Target sequence, a group-specific protein from Fictibacillus: MKPSNIENYLDYLSSKGIRFEDGQVQFFLFGKHYCDASDVQVECAIEWMLKHQFGFDPSYFIELLKRLKEENAVSKKEAYHLFNRITSQSKKHA

Starting binder sequence, a nanobody (VHH): QVQLVESGGGLVQAGGSLRLSCAASGSISSLAVMGWYRQAPGKQRELVAAIDYEGNTYYADSVKGRFTLSRDNAKNTVYLQMNSLKPEDTAVYYCNVFQRRSYWGQGTQVTVSS

Predicted starting complex, target first:
């Protein structure tokens, strides 16, 4: 079986000392399935979650994927641009 | 190969409570993600809540603070406690088990009258 882009990304994170338990990996795959997300979209959401929630946060991860789908943000550049807007808006409403 | 038995639906007045149960049997992975979706007439099915085997949960914004999802790993059973029910919670609720693909229950009707 060929490794997916997600598997390659997780291997890369592991080489940097960031590991997820098997159940957490399954949750990422669940989110991909639920949101009909691409590997790129999943990877961007994981990266942003790690930077802003400092670990595994299933609610944050799913909401990022839902927003990518709603806004039709399909590239890495588009995803991060959207995520920046979302993060800025949340802080304004605090 | 995976069987899901749902229970606990019914008719309730607004402000009331219901508890849904879903027992999974068959070839169930210990890593399965379990949860509940709902579909109201004329609407797309939406994810209500999901829980991993360690108890980490997702809730849709529309149910946060009112619904609680819990899991009994020994019984492969999840429970959705639904409090402060509103007419807009009226839907068919489907149990879901995800472990490489989704497996679905037959659905249980929840009707909230005003």
């Amino acid at each position: 079986m060929k490794p997916s882009n997600i598997e390659n990304y997780l291997d890369y994170l592991s080489s940097k000392g960031i590991r997820f338990e098997d159940g957490q990996v399954q949750f990422f795959l669940f989110g991909k399935h639920y949101c009909d997300a691409s590997d790129v979209q999943v990877e961007c959401a994981i990266e942003w979650m790690l930077k802003h929630q400092f670990g595994f946060d299933p609610s944050y991860f799913i909401e990022l994927l839902k927003r990518l789908k709603e806004e039709n943000a399909v590239s890495k550049k588009e995803a991060y641009h959207l995520f920046n807007r979302i993060t800025s808006q949340s802080k304004k409403h605090a | 190969q995976v069987q899901l038995v749902e229970s606990g639906g019914g008719l309730v007045q607004a402000g009331g409570s219901l508890r849904l149960s879903c027992a999974a049997s068959g070839s169930i992975s210990s890593l399965a993600v379990m949860g509940w979706y709902r579909q109201a007439p004329g609407k797309q099915r939406e994810l209500v809540a999901a829980i991993d085997y360690e108890g980490n949960t997702y809730y849709a914004d529309s149910v946060k603070g009112r619904f609680t999802l819990s899991r009994d790993n020994a019984k492969n059973t999840v429970y959705l406690q639904m409090n402060s029910l509103k007419p807009e919670d009226t839907a068919v609720y489907y149990c879901n088990v995800f472990q490489r693909r989704s497996y679905w229950g037959q659905g249980t009707q929840v009707t909230v009258s005003s």

The site was a mostly helical surface rich in aromatic side chains. Target Phe27, Leu29, Phe30, His33 and Tyr34 formed one stretch, with target Phe56, Pro58, Ser59 and Ile62 alongside and polar residues such as Glu21, Asp22, Gln24 and Glu63 nearby. The starting binder met it with all three binding loops (CDR1, CDR2 and CDR3) and with framework residues Tyr37 and Leu47. Numbering is sequential along each chain, and residues belong to the binder unless assigned to the target. Nothing was measured in a lab: the structures and the effect of each change were all computed predictions.

The first mutant, Asp52Tyr + Phe98Trp, ranked higher than the starting design. In CDR2, Asp52 had only grazed target Phe27 and Phe56, whereas tyrosine lay against both and reached target Pro58. In CDR3, Trp98 covered target Leu29, Phe30 and His33 as phenylalanine had. Binder Tyr53 gained a hydrogen bond to target Gln24, though Val33, Ala50 and Asn56 lost some packing. The larger rings probably buried more nonpolar surface, but their contributions could not be separated. Both were carried forward.

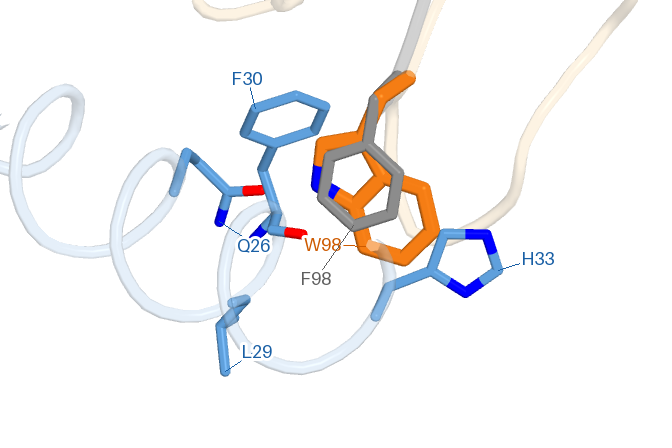
Phe98Trp beside target Leu29, Phe30 and His33, with the old side chain gray, the new one orange and target residues blue. Throughout, dashed lines are the polar contacts of just the one model drawn; the discussion ignores those that don't recur across predictions.

Tyr52Arg + Tyr58Val + Trp98Ser ranked far lower than the best design so far and was dropped. The binder could no longer be placed reliably, so the new contacts were unknown. Each change removed a ring from the interface, including that of CDR2 Tyr58, which had rested on target Ser59 and Ile62. Charged or much smaller side chains presumably covered these surfaces poorly.

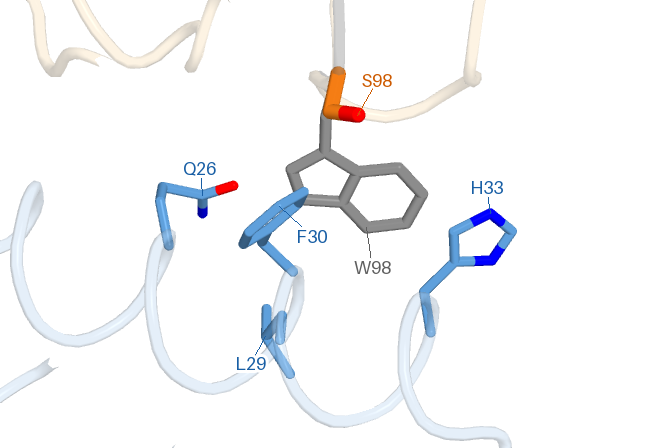
Trp98Ser laid onto the earlier design's pose, near target Leu29, Phe30 and His33.

The CDR2 pair Glu54Ile + Asn56Asp was expected to hurt and was not kept. Glu54 had sat near the like charge of target Glu21. Isoleucine removed that pairing but found no lasting contact, and position 56 had none before or after. Tyr53 lost its packing and hydrogen bond with target Gln24, which may have outweighed any relief of repulsion.

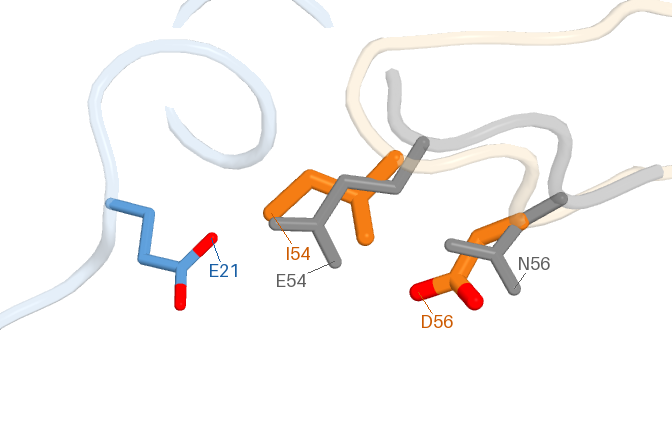
Glu54Ile + Asn56Asp, shown with target Glu21.

Next, Leu31Asn + Tyr53Leu + Trp98Met ranked far lower and was discarded. No dependable pose emerged. Previously, Leu31 in CDR1 had touched target Asp22 and Gln26, Tyr53 had met target Gly23 and Gln24, and Trp98 had covered the patch around target Phe30. Leucine cannot supply tyrosine's side-chain hydrogen bond, and methionine lacks a broad flat face, but any of the changes could have been responsible.

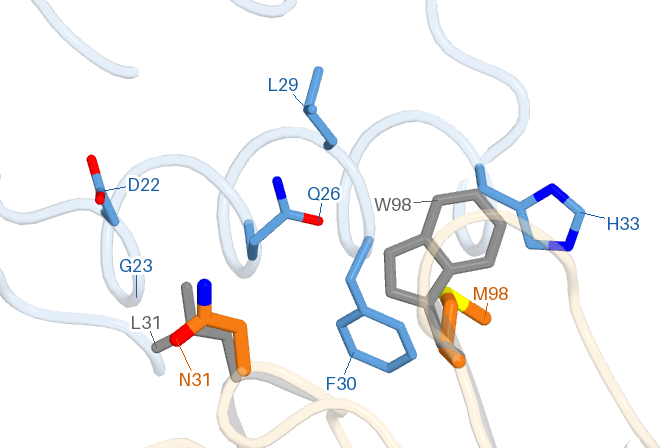
Trp98Met + Leu31Asn on the earlier design's pose, with target Asp22, Gln26, Phe30 and His33.

Tyr52His + Trp98Phe was expected to hurt greatly, leaving the best design so far unchanged. His52 still met target Phe27 and Phe56 but fell short of target Pro58, while Phe98 kept tryptophan's partners. Tyr53 let go of target Gln24, and Leu31 of target Gln26. Added packing by Val33, Ala50 and Ser102 apparently did not compensate, although the contacts hardly explained so large a drop.

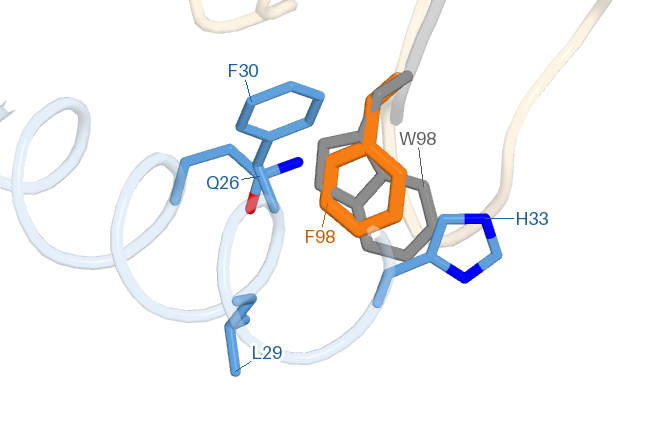
Trp98Phe against target Gln26, Leu29, Phe30 and His33.

With Tyr52Asp + Trp98Tyr, the design ranked lower, and neither change was retained. Asp52 gave up the packing on target Phe27, Phe56 and Pro58 and merely brushed target Gly23 and Gln24, both of which Tyr53 now lost. Tyr98 touched the same residues as tryptophan. The visible losses thus lay in CDR2, despite some new packing there, but the smaller ring at 98 may also have mattered.

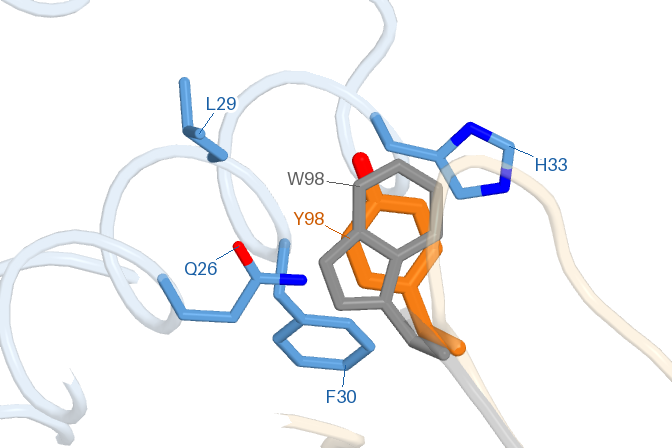
Trp98Tyr next to target Gln26, Leu29, Phe30 and His33.

Tyr52Asn + Glu54Ile + Asn56Asp ranked higher and became the best design so far. Asn52 left target Phe56 and Pro58, stayed on target Phe27 and hydrogen-bonded to the backbone of target Gly23. Ile54 now lay against target Glu21 and Gln24, and Asp56 against target Phe56. Val33, Ala50 and Tyr58 also gained packing, while Tyr53 lost target Gln24.

The same changes at 54 and 56 had ranked lower beside Tyr52, so asparagine made the difference in this setting. Glycine leaves its backbone accessible, and a compact amide bonding there may have let the whole loop settle closer. Asn52 was not tried without those neighbours.

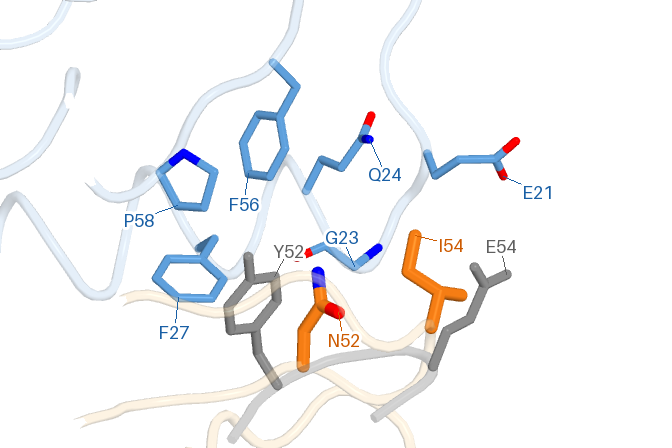
Tyr52Asn + Glu54Ile among target Glu21, Gly23, Gln24, Phe27 and Phe56.

Leu31Glu + Ile54Thr + Tyr58Gln ranked far lower and was set aside. Its placement was uncertain, so only the old contacts offered clues. Glu31 would bring a negative charge toward target Asp22, and threonine would offer less nonpolar surface at 54. Glutamine would remove a ring that had spanned target Phe27, Ser59 and Ile62 while its hydroxyl bonded to target Glu63.

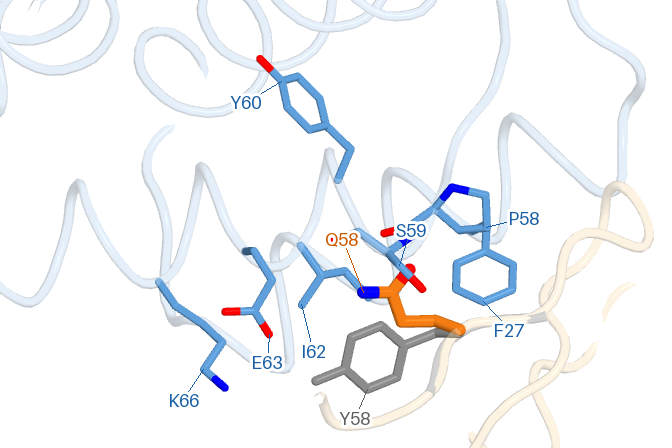
Tyr58Gln overlaid on the earlier design's pose, near target Phe27, Ser59, Ile62 and Glu63.

Ala50His + Asp56Leu, both in CDR2, was expected to hurt badly and was dropped. Ala50 had sat against target Phe30 and Asp56 against target Phe56, but the mutant had no trustworthy pose. Histidine may have been too large for a space that held a methyl group, though an effect of Leu56 could not be excluded.

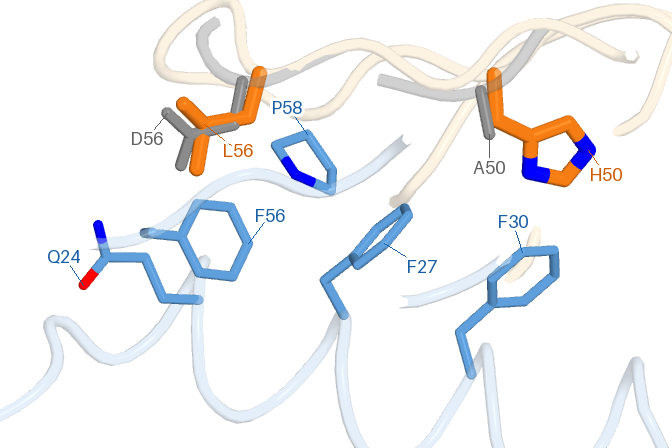
Asp56Leu + Ala50His with target Phe27, Phe30 and Phe56.

The mutant Asn52Leu + Tyr53Leu ranked far lower and went no further. Leu52 touched target Gly23, Gln24, Phe27 and Phe56, a wider set than asparagine had, but could not make the hydrogen bond to the glycine backbone. Leu53 lost tyrosine's contact with that glycine, and Val33 and Ala50 came away from target Gln26 and Phe30. Extra nonpolar contact at 52 seemed not to repay these losses.

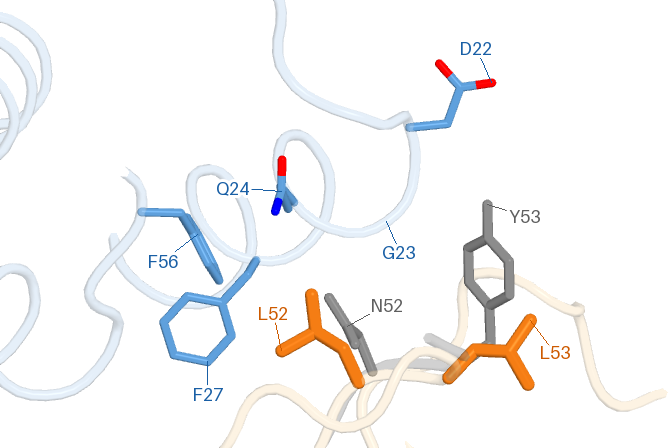
Asn52Leu + Tyr53Leu beside target Gly23, Gln24, Phe27 and Phe56.

For Asp56Gly + Tyr58Asn, the ranking was far lower, and the best design so far stood. The complex could not be modelled with confidence. Glycine removed the side chain that had met target Phe56 and may have loosened the loop. Asparagine was probably too short to match tyrosine's reach from target Phe27 to Ile62 and Glu63.

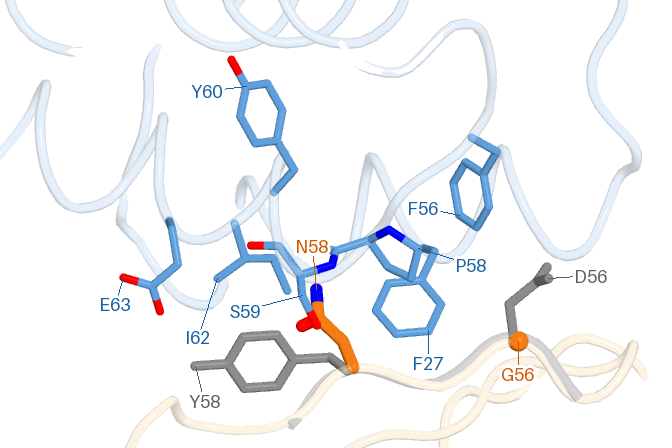
Tyr58Asn + Asp56Gly placed on the earlier design's pose, with target Phe27, Phe56 and Ile62.

Val33Phe + Trp98Gln was expected to hurt severely and was rejected. In CDR1, Val33 had fitted against target Gln26 and Phe30, and Trp98 had shared that phenylalanine. With no reliable new pose, the cause remained an inference: a ring at 33 could have crowded the helix, while glutamine at 98 traded aromatic cover for a flexible polar chain.

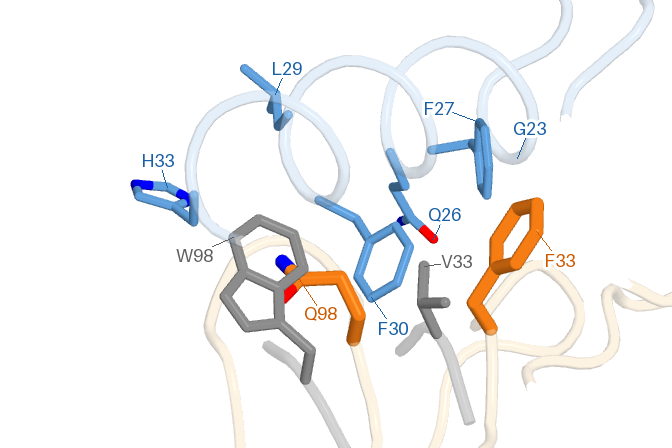
Val33Phe + Trp98Gln near target Gln26, Phe27, Phe30 and His33.

Ala50Glu + Tyr59Met ranked far lower and was not kept. The prediction settled on no clear arrangement. Tyr59 in CDR2 had bonded to target Ser59 through the backbone, an interaction methionine could in principle retain. The likelier problem was glutamate, which would force bulk and charge against target Phe30, but neither change was tested alone.

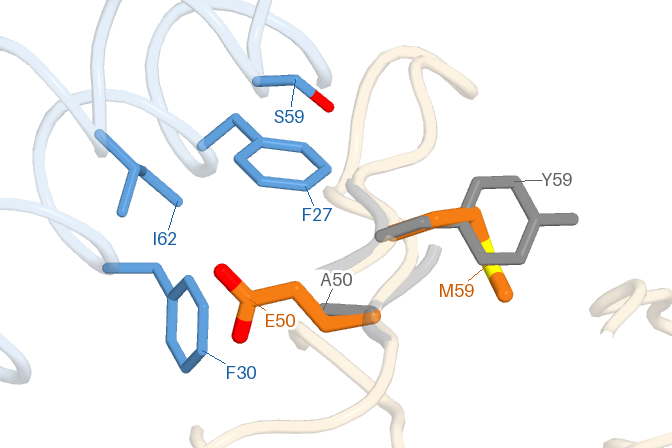
Ala50Glu + Tyr59Met superposed on the earlier design's pose, with target Phe27, Phe30, Ser59 and Ile62.

Ala50Val + Asp56Tyr was expected to hurt considerably and was discarded. Val50 still touched target Phe30, and Tyr56 kept target Phe56 while adding target Pro58 and a hydrogen bond to target Gln24. However, Leu47 lost its backbone hydrogen bond to target Tyr34, Asn52 left target Phe27, and Ile54 left target Glu21. The larger side chains may have won local contacts by displacing the rest of the interface.

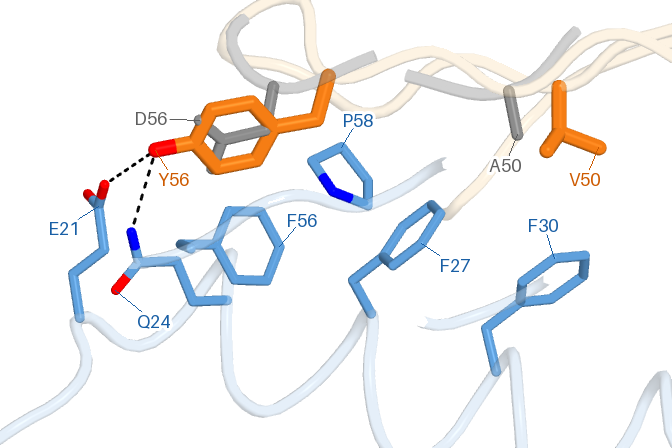
Asp56Tyr + Ala50Val among target Gln24, Phe30, Phe56 and Pro58.

Val33Ile + Asp56Ser + Trp98Phe ranked lower and was not carried forward. Ile33 added target Phe27 to valine's partners, and Gln99 gained a backbone hydrogen bond to target Gln26. Ser56, though, only skimmed target Phe56 and its neighbours, and Phe98 offered a smaller ring to the same patch as before. Thinner packing at 56 or 98 was a plausible cause.

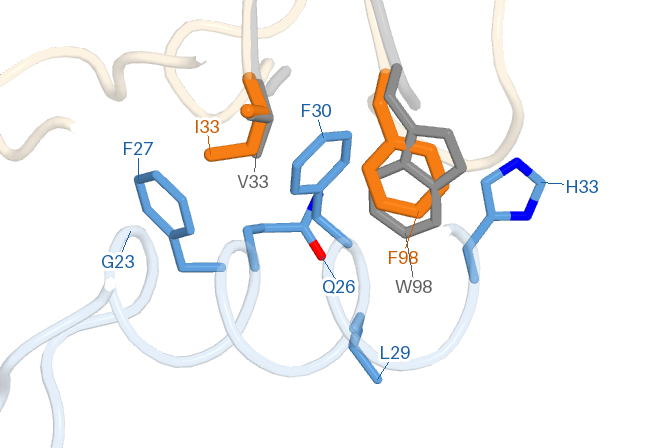
Trp98Phe + Val33Ile against target Gln26, Phe27, Leu29, Phe30 and His33.

Val33Ile + Arg101Thr was expected to help and became the best design so far. Ile33 again held target Gln26 and Phe30 and extended to target Phe27, while Tyr58 gained target Pro58. Position 101 in CDR3 made no persistent contact as either residue. One extra carbon at 33 may have filled a small gap, though an indirect effect of Thr101 remained possible. The result also suggested that Ser56 or Phe98 had held back the previous mutant.

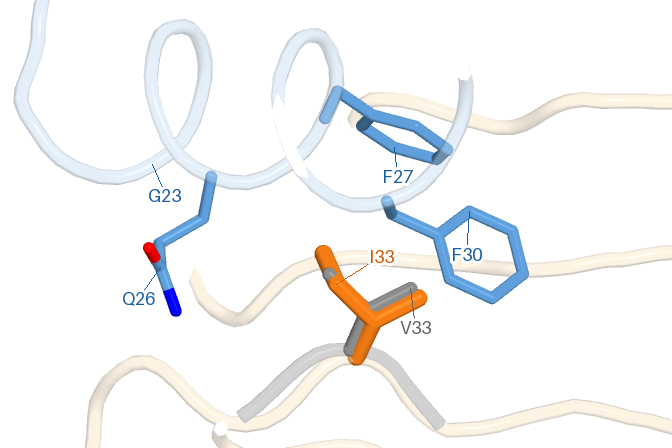
Val33Ile beside target Gly23, Gln26, Phe27 and Phe30.

Met34Phe + Asp56Asn + Trp98Tyr ranked far lower and was dropped. Position 34 in CDR1 had no regular target contact before or after, so a ring there may have disturbed the nanobody's own packing. Asp56 had by now touched target Phe27 as well as Phe56, and asparagine kept only the latter. Tyr98 retained tryptophan's partners and CDR3 gained hydrogen bonds, but Asn52 lost packing on target Gly23 and Ile54 on target Glu21. No single cause could be isolated.

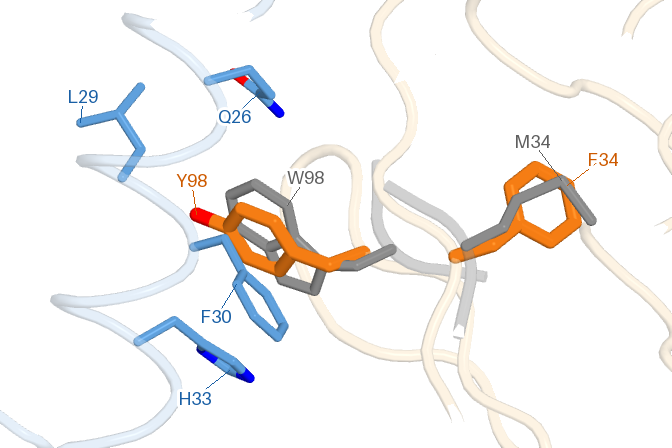
Trp98Tyr + Met34Phe, shown with target Gln26, Leu29, Phe30 and His33.

The best design overall carried Val33Ile + Asp52Asn + Glu54Ile + Asn56Asp + Phe98Trp + Arg101Thr. It ranked far higher than the start, and its interface was predicted with confidence.

Final sequence: QVQLVESGGGLVQAGGSLRLSCAASGSISSLAIMGWYRQAPGKQRELVAAINYIGDTYYADSVKGRFTLSRDNAKNTVYLQMNSLKPEDTAVYYCNVWQRTSYWGQGTQVTVSS

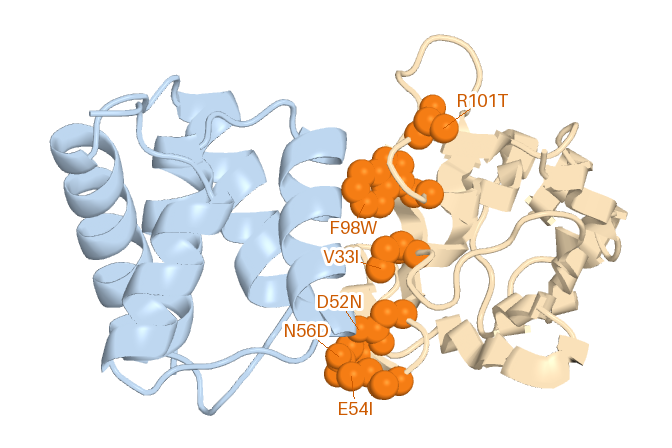
The whole final complex, with the target pale blue, the binder pale orange and side chains that differ from the start as orange spheres.

For this target, the predictions favored closely fitted nonpolar cover around its Phe27 and Phe30. That meant tryptophan at 98 over target Leu29, Phe30 and His33, a medium branched isoleucine at 33, a small alanine at 50, and tyrosine at 58 across target Phe27, Pro58, Ser59 and Ile62. In CDR2 they favored a combination: Asn52 bonding to the backbone of target Gly23, Ile54 replacing an acid beside target Glu21, and Asp56 against target Phe27 and Phe56. Leu31 on target Asp22 and Gln26, and framework Tyr37 and Leu47 on target Tyr34, supported this core.

The predictions disfavored mutants that enlarged position 50, made 31 polar, put leucine at 53, added a ring at 33 or 34, or replaced Tyr58 or Trp98. Those changes always came with others, so each warning is tentative. Several lower-ranked mutants gained local contacts, which suggests choosing side chains that fit without displacing their neighbours.